# Designing a minibinder for glycine cleavage system H protein

The starting design is a highly charged, 71-residue minibinder built around two helices, and modelling finds no settled place for it on its target, the glycine cleavage system H protein of Clavibacter sepedonicus.

Target sequence: MTDQTSLQYTAEHEWVLIDGDVATVGITSYAADKLGDVVFVELPAVGDELAGGSVVGEIESTKSVGELFAPIDGTVTEVNDDVVASPDLVNSDPFGAGWLVKVRFEALPTLLSHDEYVALVGE

Starting design: GRYYPYTPEQRALRREIRERYHRRFREIEERIEEVEEEGEEYEEGEEELERLSEEYRELREEYVRALRAAR

Co-folded model of the target and the binder:
């Protein structure tokens, strides 16, 4: 299980784990709870170039749809095939097995700390 | 690959599919809540919940197929 206090976040409810020049991206439990039962994810492909702040995917639930925003400029290096096969991982383990994509980046943008993100969603 | 997977026409079709299926999911969920709230004869309530659970699972599979076909 990933320690949420060590992650960085977007205002669009993505979490980001930085490891060298690779960012692992998923959605928070707050976002997953608001969506409901996730049934389908549409993710970018390995090799796709992402522009930070743009919509790069969709997460479909039985109640709603969420857009996946790229948190960072970069190139997709990995897509979580397990989540594509079993989308309910987004609900059951959003910070672990429910990760979505890995992106290689050169410049780290300003992201929210855990405390800043909690303040955003708590008020 | 594309950053933004769908044209306006594809988005409209997917929106129509989502609205149709979300209504069906809500109906099943409401029926589940009714069964749980009615206090239930244990055996009859459990059987109905199992049936509704299977219906929900089948509907999820149908919905995924509909979304895939609307690509």

Every structure and every change in binding described here is computed, not measured. All mutations are in the binder, and each variant is made from the running best and compared with it.

1. Do Arg11Glu and His22Tyr, both in the first helix, make this a better binder? Prediction: No, it fares just as poorly. One mutation reverses a charge and the other enlarges an aromatic ring, but the binder still has no reliable placement, so there are no contacts to interpret. The starting design stays.

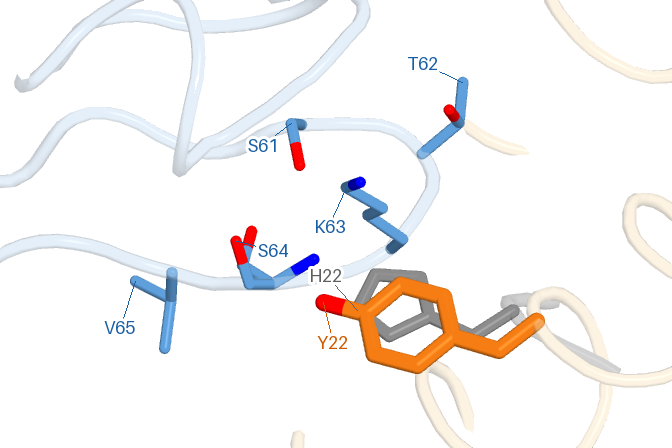
His22Tyr with target residues Ser61 to Val65, showing the old side chain in gray, the new one in orange and the target's residues in blue. In every panel, a dashed line is a polar contact in that particular model; the discussion ignores those that don't recur across predictions.

2. Where does the variant with Tyr3Asn in the N-terminal loop and Arg60Met in the second helix land relative to the running best? Prediction: On par, and equally poor. Removing a ring and a positive charge leaves the binder's position unresolved, and neither mutation is kept.

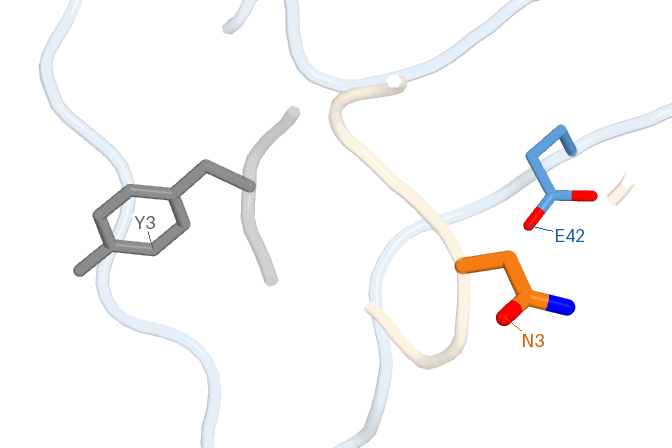
Tyr3Asn with target Glu42, the old binder laid onto the new pose.

3. Could Arg60Glu cost the binder some of its grip? Prediction: No, the grip tightens. The binder now has a definite pose, with its Glu60 resting against target Val39 and Thr62. Trading a positive charge for a negative one is a surprising gain, since the glutamate sits near the target's equally negative Asp37. The contacts don't explain it, and losing arginine is not always enough, as the methionine variant shows. Arg60Glu is carried forward.

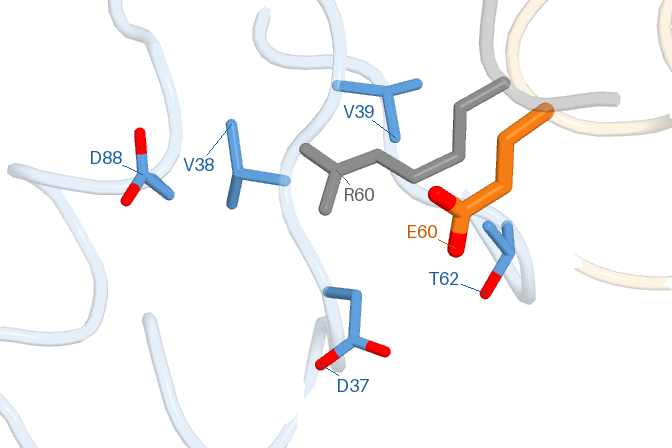
Arg60Glu with target Asp37, Val39 and Thr62.

4. Do Pro5Ile, in the N-terminal loop, and His22Tyr give the target a stronger partner? Prediction: No, a roughly equivalent one. Ile5 reaches target Glu42 and Val56, where proline has no lasting contact. Tyr22 lies along target Thr62, Lys63 and Ser64 as histidine does, but hydrogen-bonds to the backbone of Ser64 instead of Ser61 and Lys63. Elsewhere, binder Arg2 picks up target Gly53 and Ser54, while binder Tyr6 loses its hydrogen bond to target Glu42. Gains and losses may cancel, and the running best stands.

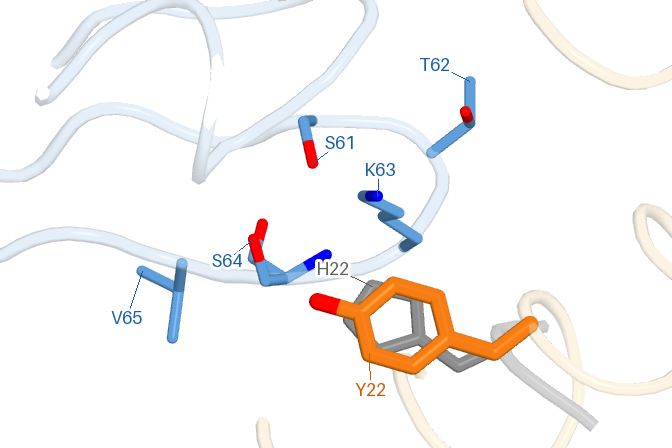
His22Tyr beside the target stretch from Ser61 to Val65.

5. Do Val64Phe and Arg68Leu, in the second helix, improve the binder? Prediction: No, they probably make it worse. In the running best, Val64 touches target Val39 and Arg68 leans on target Phe40, whereas the variant cannot be placed with confidence. Phenylalanine may be too bulky for valine's spot, though neither mutation is tested alone. Both are dropped.

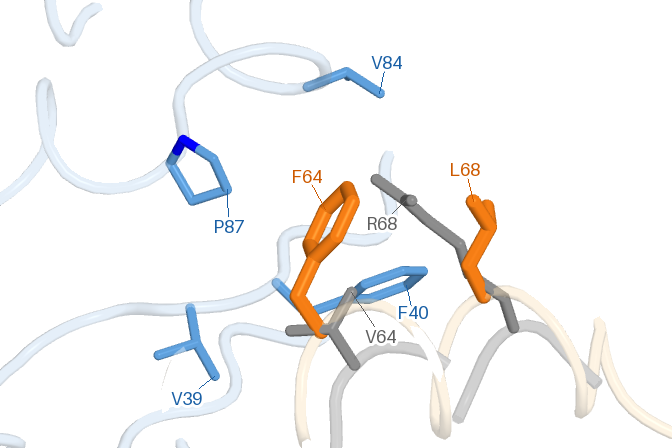
Val64Phe and Arg68Leu with target Val39, Phe40, Val84 and Pro87.

6. Where do Leu67Ile, late in the second helix, and Arg71Asn, at the C-terminus, leave the design? Prediction: Far below the running best. Beforehand, Leu67 sits against target Phe40 and Glu60, while Arg71 touches Phe40 and forms a salt bridge with target Glu42. Afterward, no dependable pose remains. Neutral asparagine cannot make that bridge, and isoleucine branches closer to the backbone than leucine, so either could be responsible. Neither is kept.

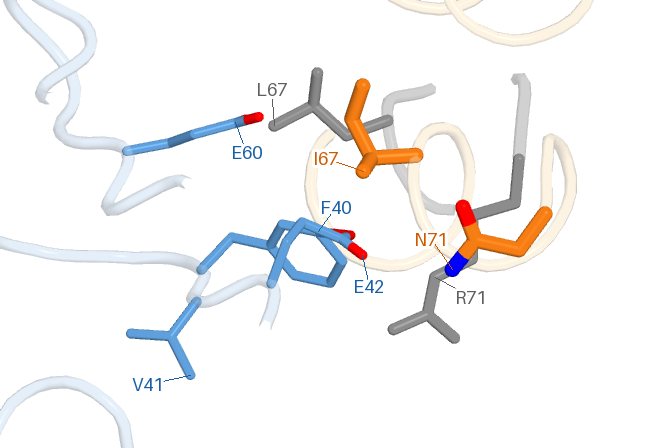
Leu67Ile and Arg71Asn with target Phe40, Val41, Glu42 and Glu60.

7. Could Gly1Ser, at the N-terminus, and Arg68Ile loosen the binder's hold? Prediction: No, the hold tightens. Binder position 1 makes no consistent contact before or after, and Ile68 takes over arginine's contact with target Phe40. A nonpolar side chain plausibly suits that ring, but the pair must share the credit, and leucine at 68 brings no gain alongside Val64Phe. Both mutations join the running best.

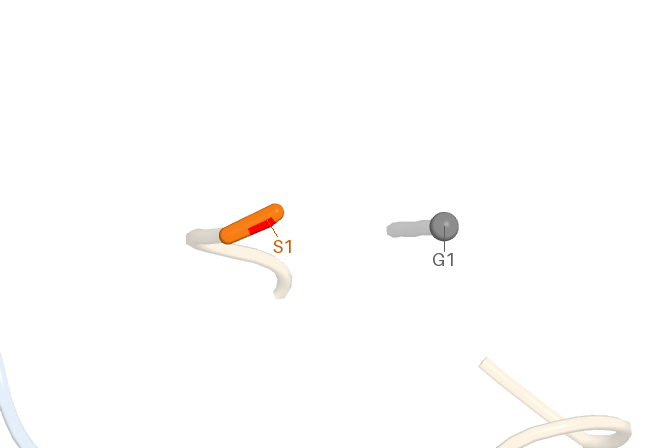
Gly1Ser, with the old binder laid onto the new pose and no target residue near enough to draw.

8. Do Pro5Ile and the second-helix mutation Tyr63Phe make a stronger partner for the target? Prediction: Yes, a stronger one. Ile5, like proline, has no stable target contact here, and Phe63 keeps tyrosine's contact with target Val39. Binder Arg14 gains a salt bridge to target Glu42 and binder Val64 reaches target Phe40, while binder Tyr4 leaves target Val55, Val56 and Glu58. Shedding a hydroxyl beside a nonpolar valine may help, as may these rearrangements, but the effects can't be separated. Both mutations are kept.

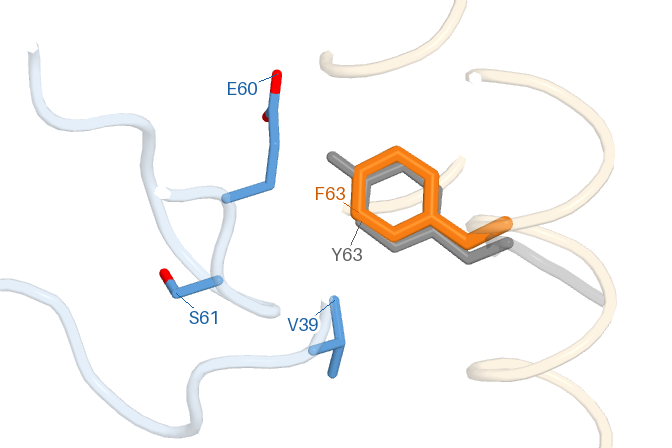
Tyr63Phe with target Val39, Glu60 and Ser61.

9. Does Arg18Lys, in the first helix, make a better binder? Prediction: No, a far worse one. Lysine keeps the salt bridges to target Glu58 and Glu60, but lies against that Glu60 instead of target Val65. The pose shifts: the binder's N-terminal loop finds new contacts, but its Tyr6 loses the hydrogen bond to target Glu42, and its Arg14 loses bridges to target Glu42 and Glu60. Arginine's longer reach and broad, flat tip seem to hold an alignment that charge alone cannot. Arg18 stays.

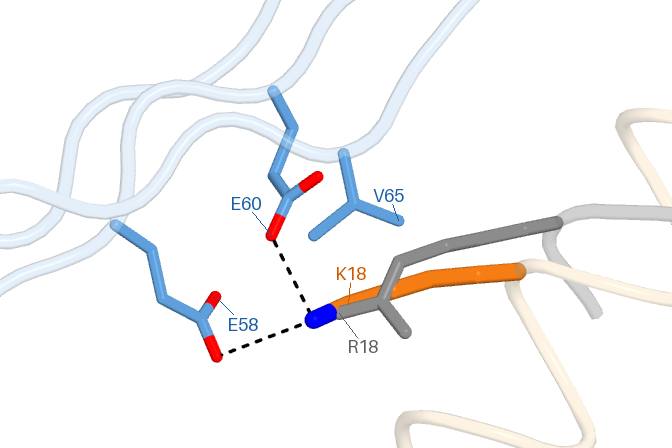
Arg18Lys with target Glu58, Glu60 and Val65.

10. Where does His22Tyr on its own land relative to the running best? Prediction: Slightly above it. The ring still covers target Thr62, Lys63 and Ser64, while its hydrogen bonds move from the target backbone at Ser61 and Lys63 to Ser64 and Val65. The bond to Val65, absent in variant 4, may contribute to the small gain. Earlier variants with this mutation show no benefit, so context appears to matter. Tyr22 is carried forward.

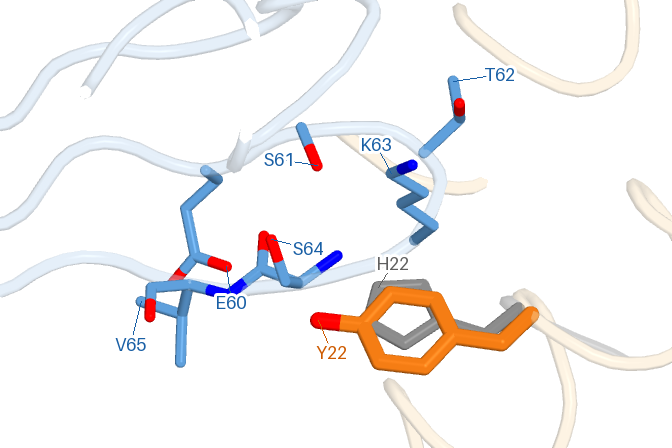
His22Tyr with target residues Glu60 to Val65.

11. Could Arg18Tyr and Phe63Gln cost the binder some grip? Prediction: Yes, the grip loosens sharply. Tyrosine cannot replace arginine's salt bridges to target Glu58 and Glu60, and glutamine puts a polar amide where a ring meets target Val39. Either loss might explain why the binder no longer settles into a clear position. The pair is discarded.

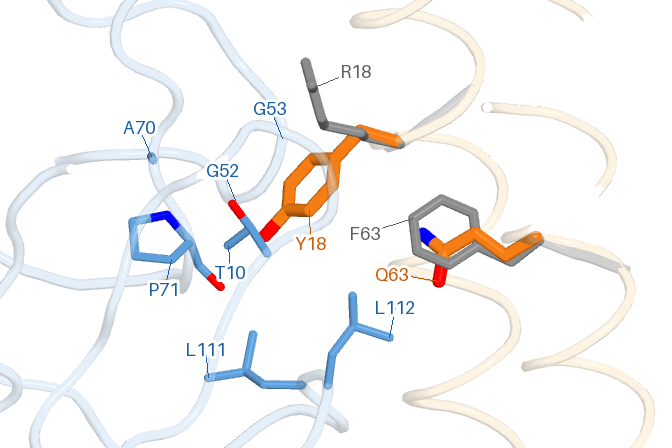
Arg18Tyr and Phe63Gln, the old binder laid onto the new pose, with target residues including Gly52, Gly53, Ala70 and Pro71.

12. Do Tyr3Arg and Val64Ile offer the target a stronger partner? Prediction: No, about an equal one. Tyr3 only grazes target Val56, and Arg3 only brushes target Val55 and Glu67. Ile64 keeps valine's contacts with target Val39 and Phe40, suggesting room for a slightly larger aliphatic side chain. Contact changes around the binder's N-terminus and its Glu60 bring no net benefit, and the running best is unchanged.

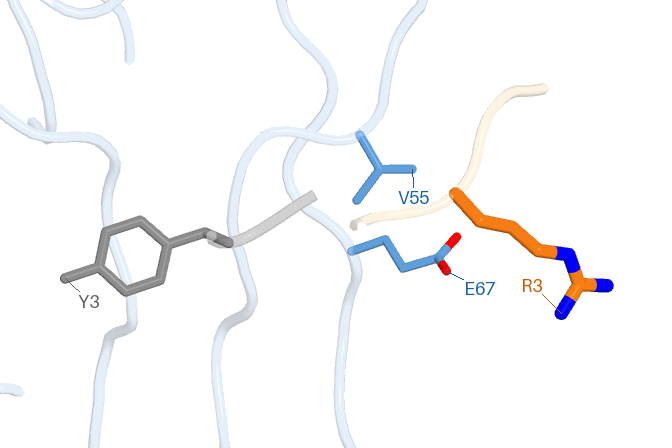
Tyr3Arg with target Val55 and Glu67, the old binder laid onto the new pose.

13. Does Leu67Arg make this a better binder? Prediction: No, a much worse one. Leucine rests against target Glu60, so a positive charge might look attractive, yet the arginine variant has no trustworthy pose. The site probably needs leucine's compact, nonpolar shape, a reading that also fits the variant containing Leu67Ile. Leu67 stays.

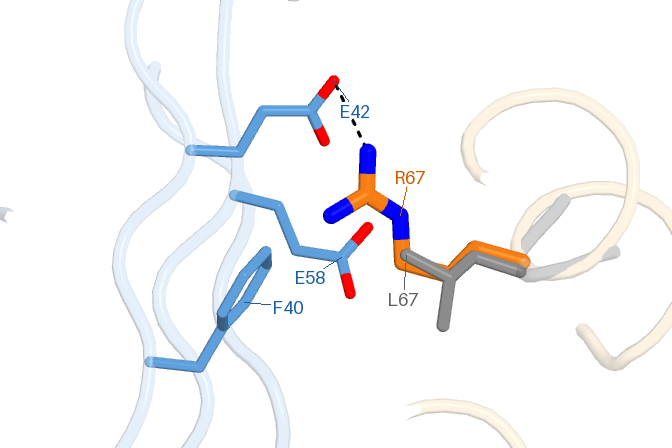
Leu67Arg with target Phe40, Glu42 and Glu58, the old binder laid onto the new pose.

14. Where does the variant with Ile32Met in the first helix and Tyr56Lys in the second land? Prediction: Above the running best. Binder position 32 has no persistent target contact either way. Lys56 gives up tyrosine's hydrogen bond and packing with target Thr62 for a salt bridge to target Asp37. That may offset the negative charge of binder Glu60 and Glu29, both now near Asp37. Binder Tyr3 also gains a backbone hydrogen bond with target Leu43. Neither mutation is isolated, and both are kept.

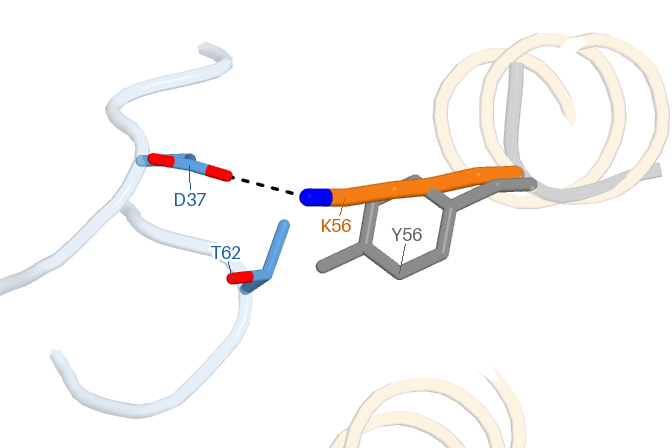
Tyr56Lys with target Asp37 and Thr62.

The best design overall is variant 14, which carries Gly1Ser, Pro5Ile, His22Tyr, Ile32Met, Tyr56Lys, Arg60Glu, Tyr63Phe and Arg68Ile. It has a confidently modelled interface and is predicted to bind far better than the start.

Final design: SRYYIYTPEQRALRREIRERYYRRFREIEERMEEVEEEGEEYEEGEEELERLSEEKRELEEEFVRALIAAR

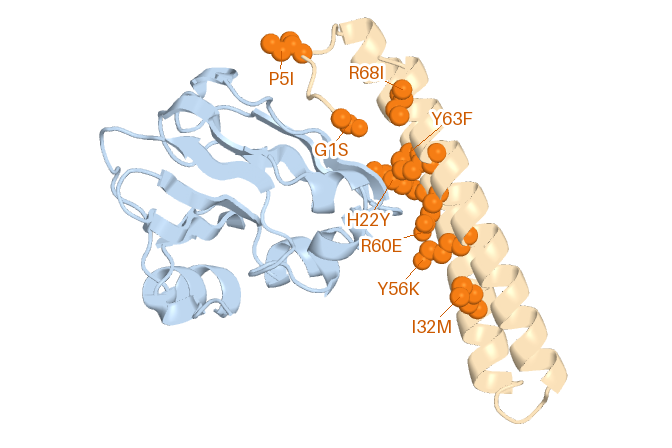
The final complex, with the target in pale blue, the binder in pale orange and side chains that differ from the start as orange spheres.

Against this target, the predictions favor well-placed positive charges facing its acidic residues. Binder Arg14, Arg18 and Arg71 between them engage target Glu42, Glu58 and Glu60, while binder Lys56 pairs with target Asp37. They also favor nonpolar side chains at binder positions 63, 64 and 68 over target Val39 and Phe40, with leucine at binder position 67.

At binder position 22, tyrosine is slightly preferred to histidine in the later design, lying along the target's Thr62 to Ser64 loop and hydrogen-bonding to the backbone. At binder position 60, glutamate beats arginine despite the nearby acid. The N-terminal loop completes the modelled interface, with binder Ser1 and Tyr3 bonding to the backbone of target Leu43, and binder Tyr6 to target Glu42.

The clearest things to avoid in the binder are lysine at 18 and arginine at 67. The predictions also disfavor Leu67Ile with Arg71Asn, Arg18Tyr with Phe63Gln and, less certainly, Val64Phe with Arg68Leu. Even on this acidic surface, they favor a positive charge only where the side chain's shape also appears to fit.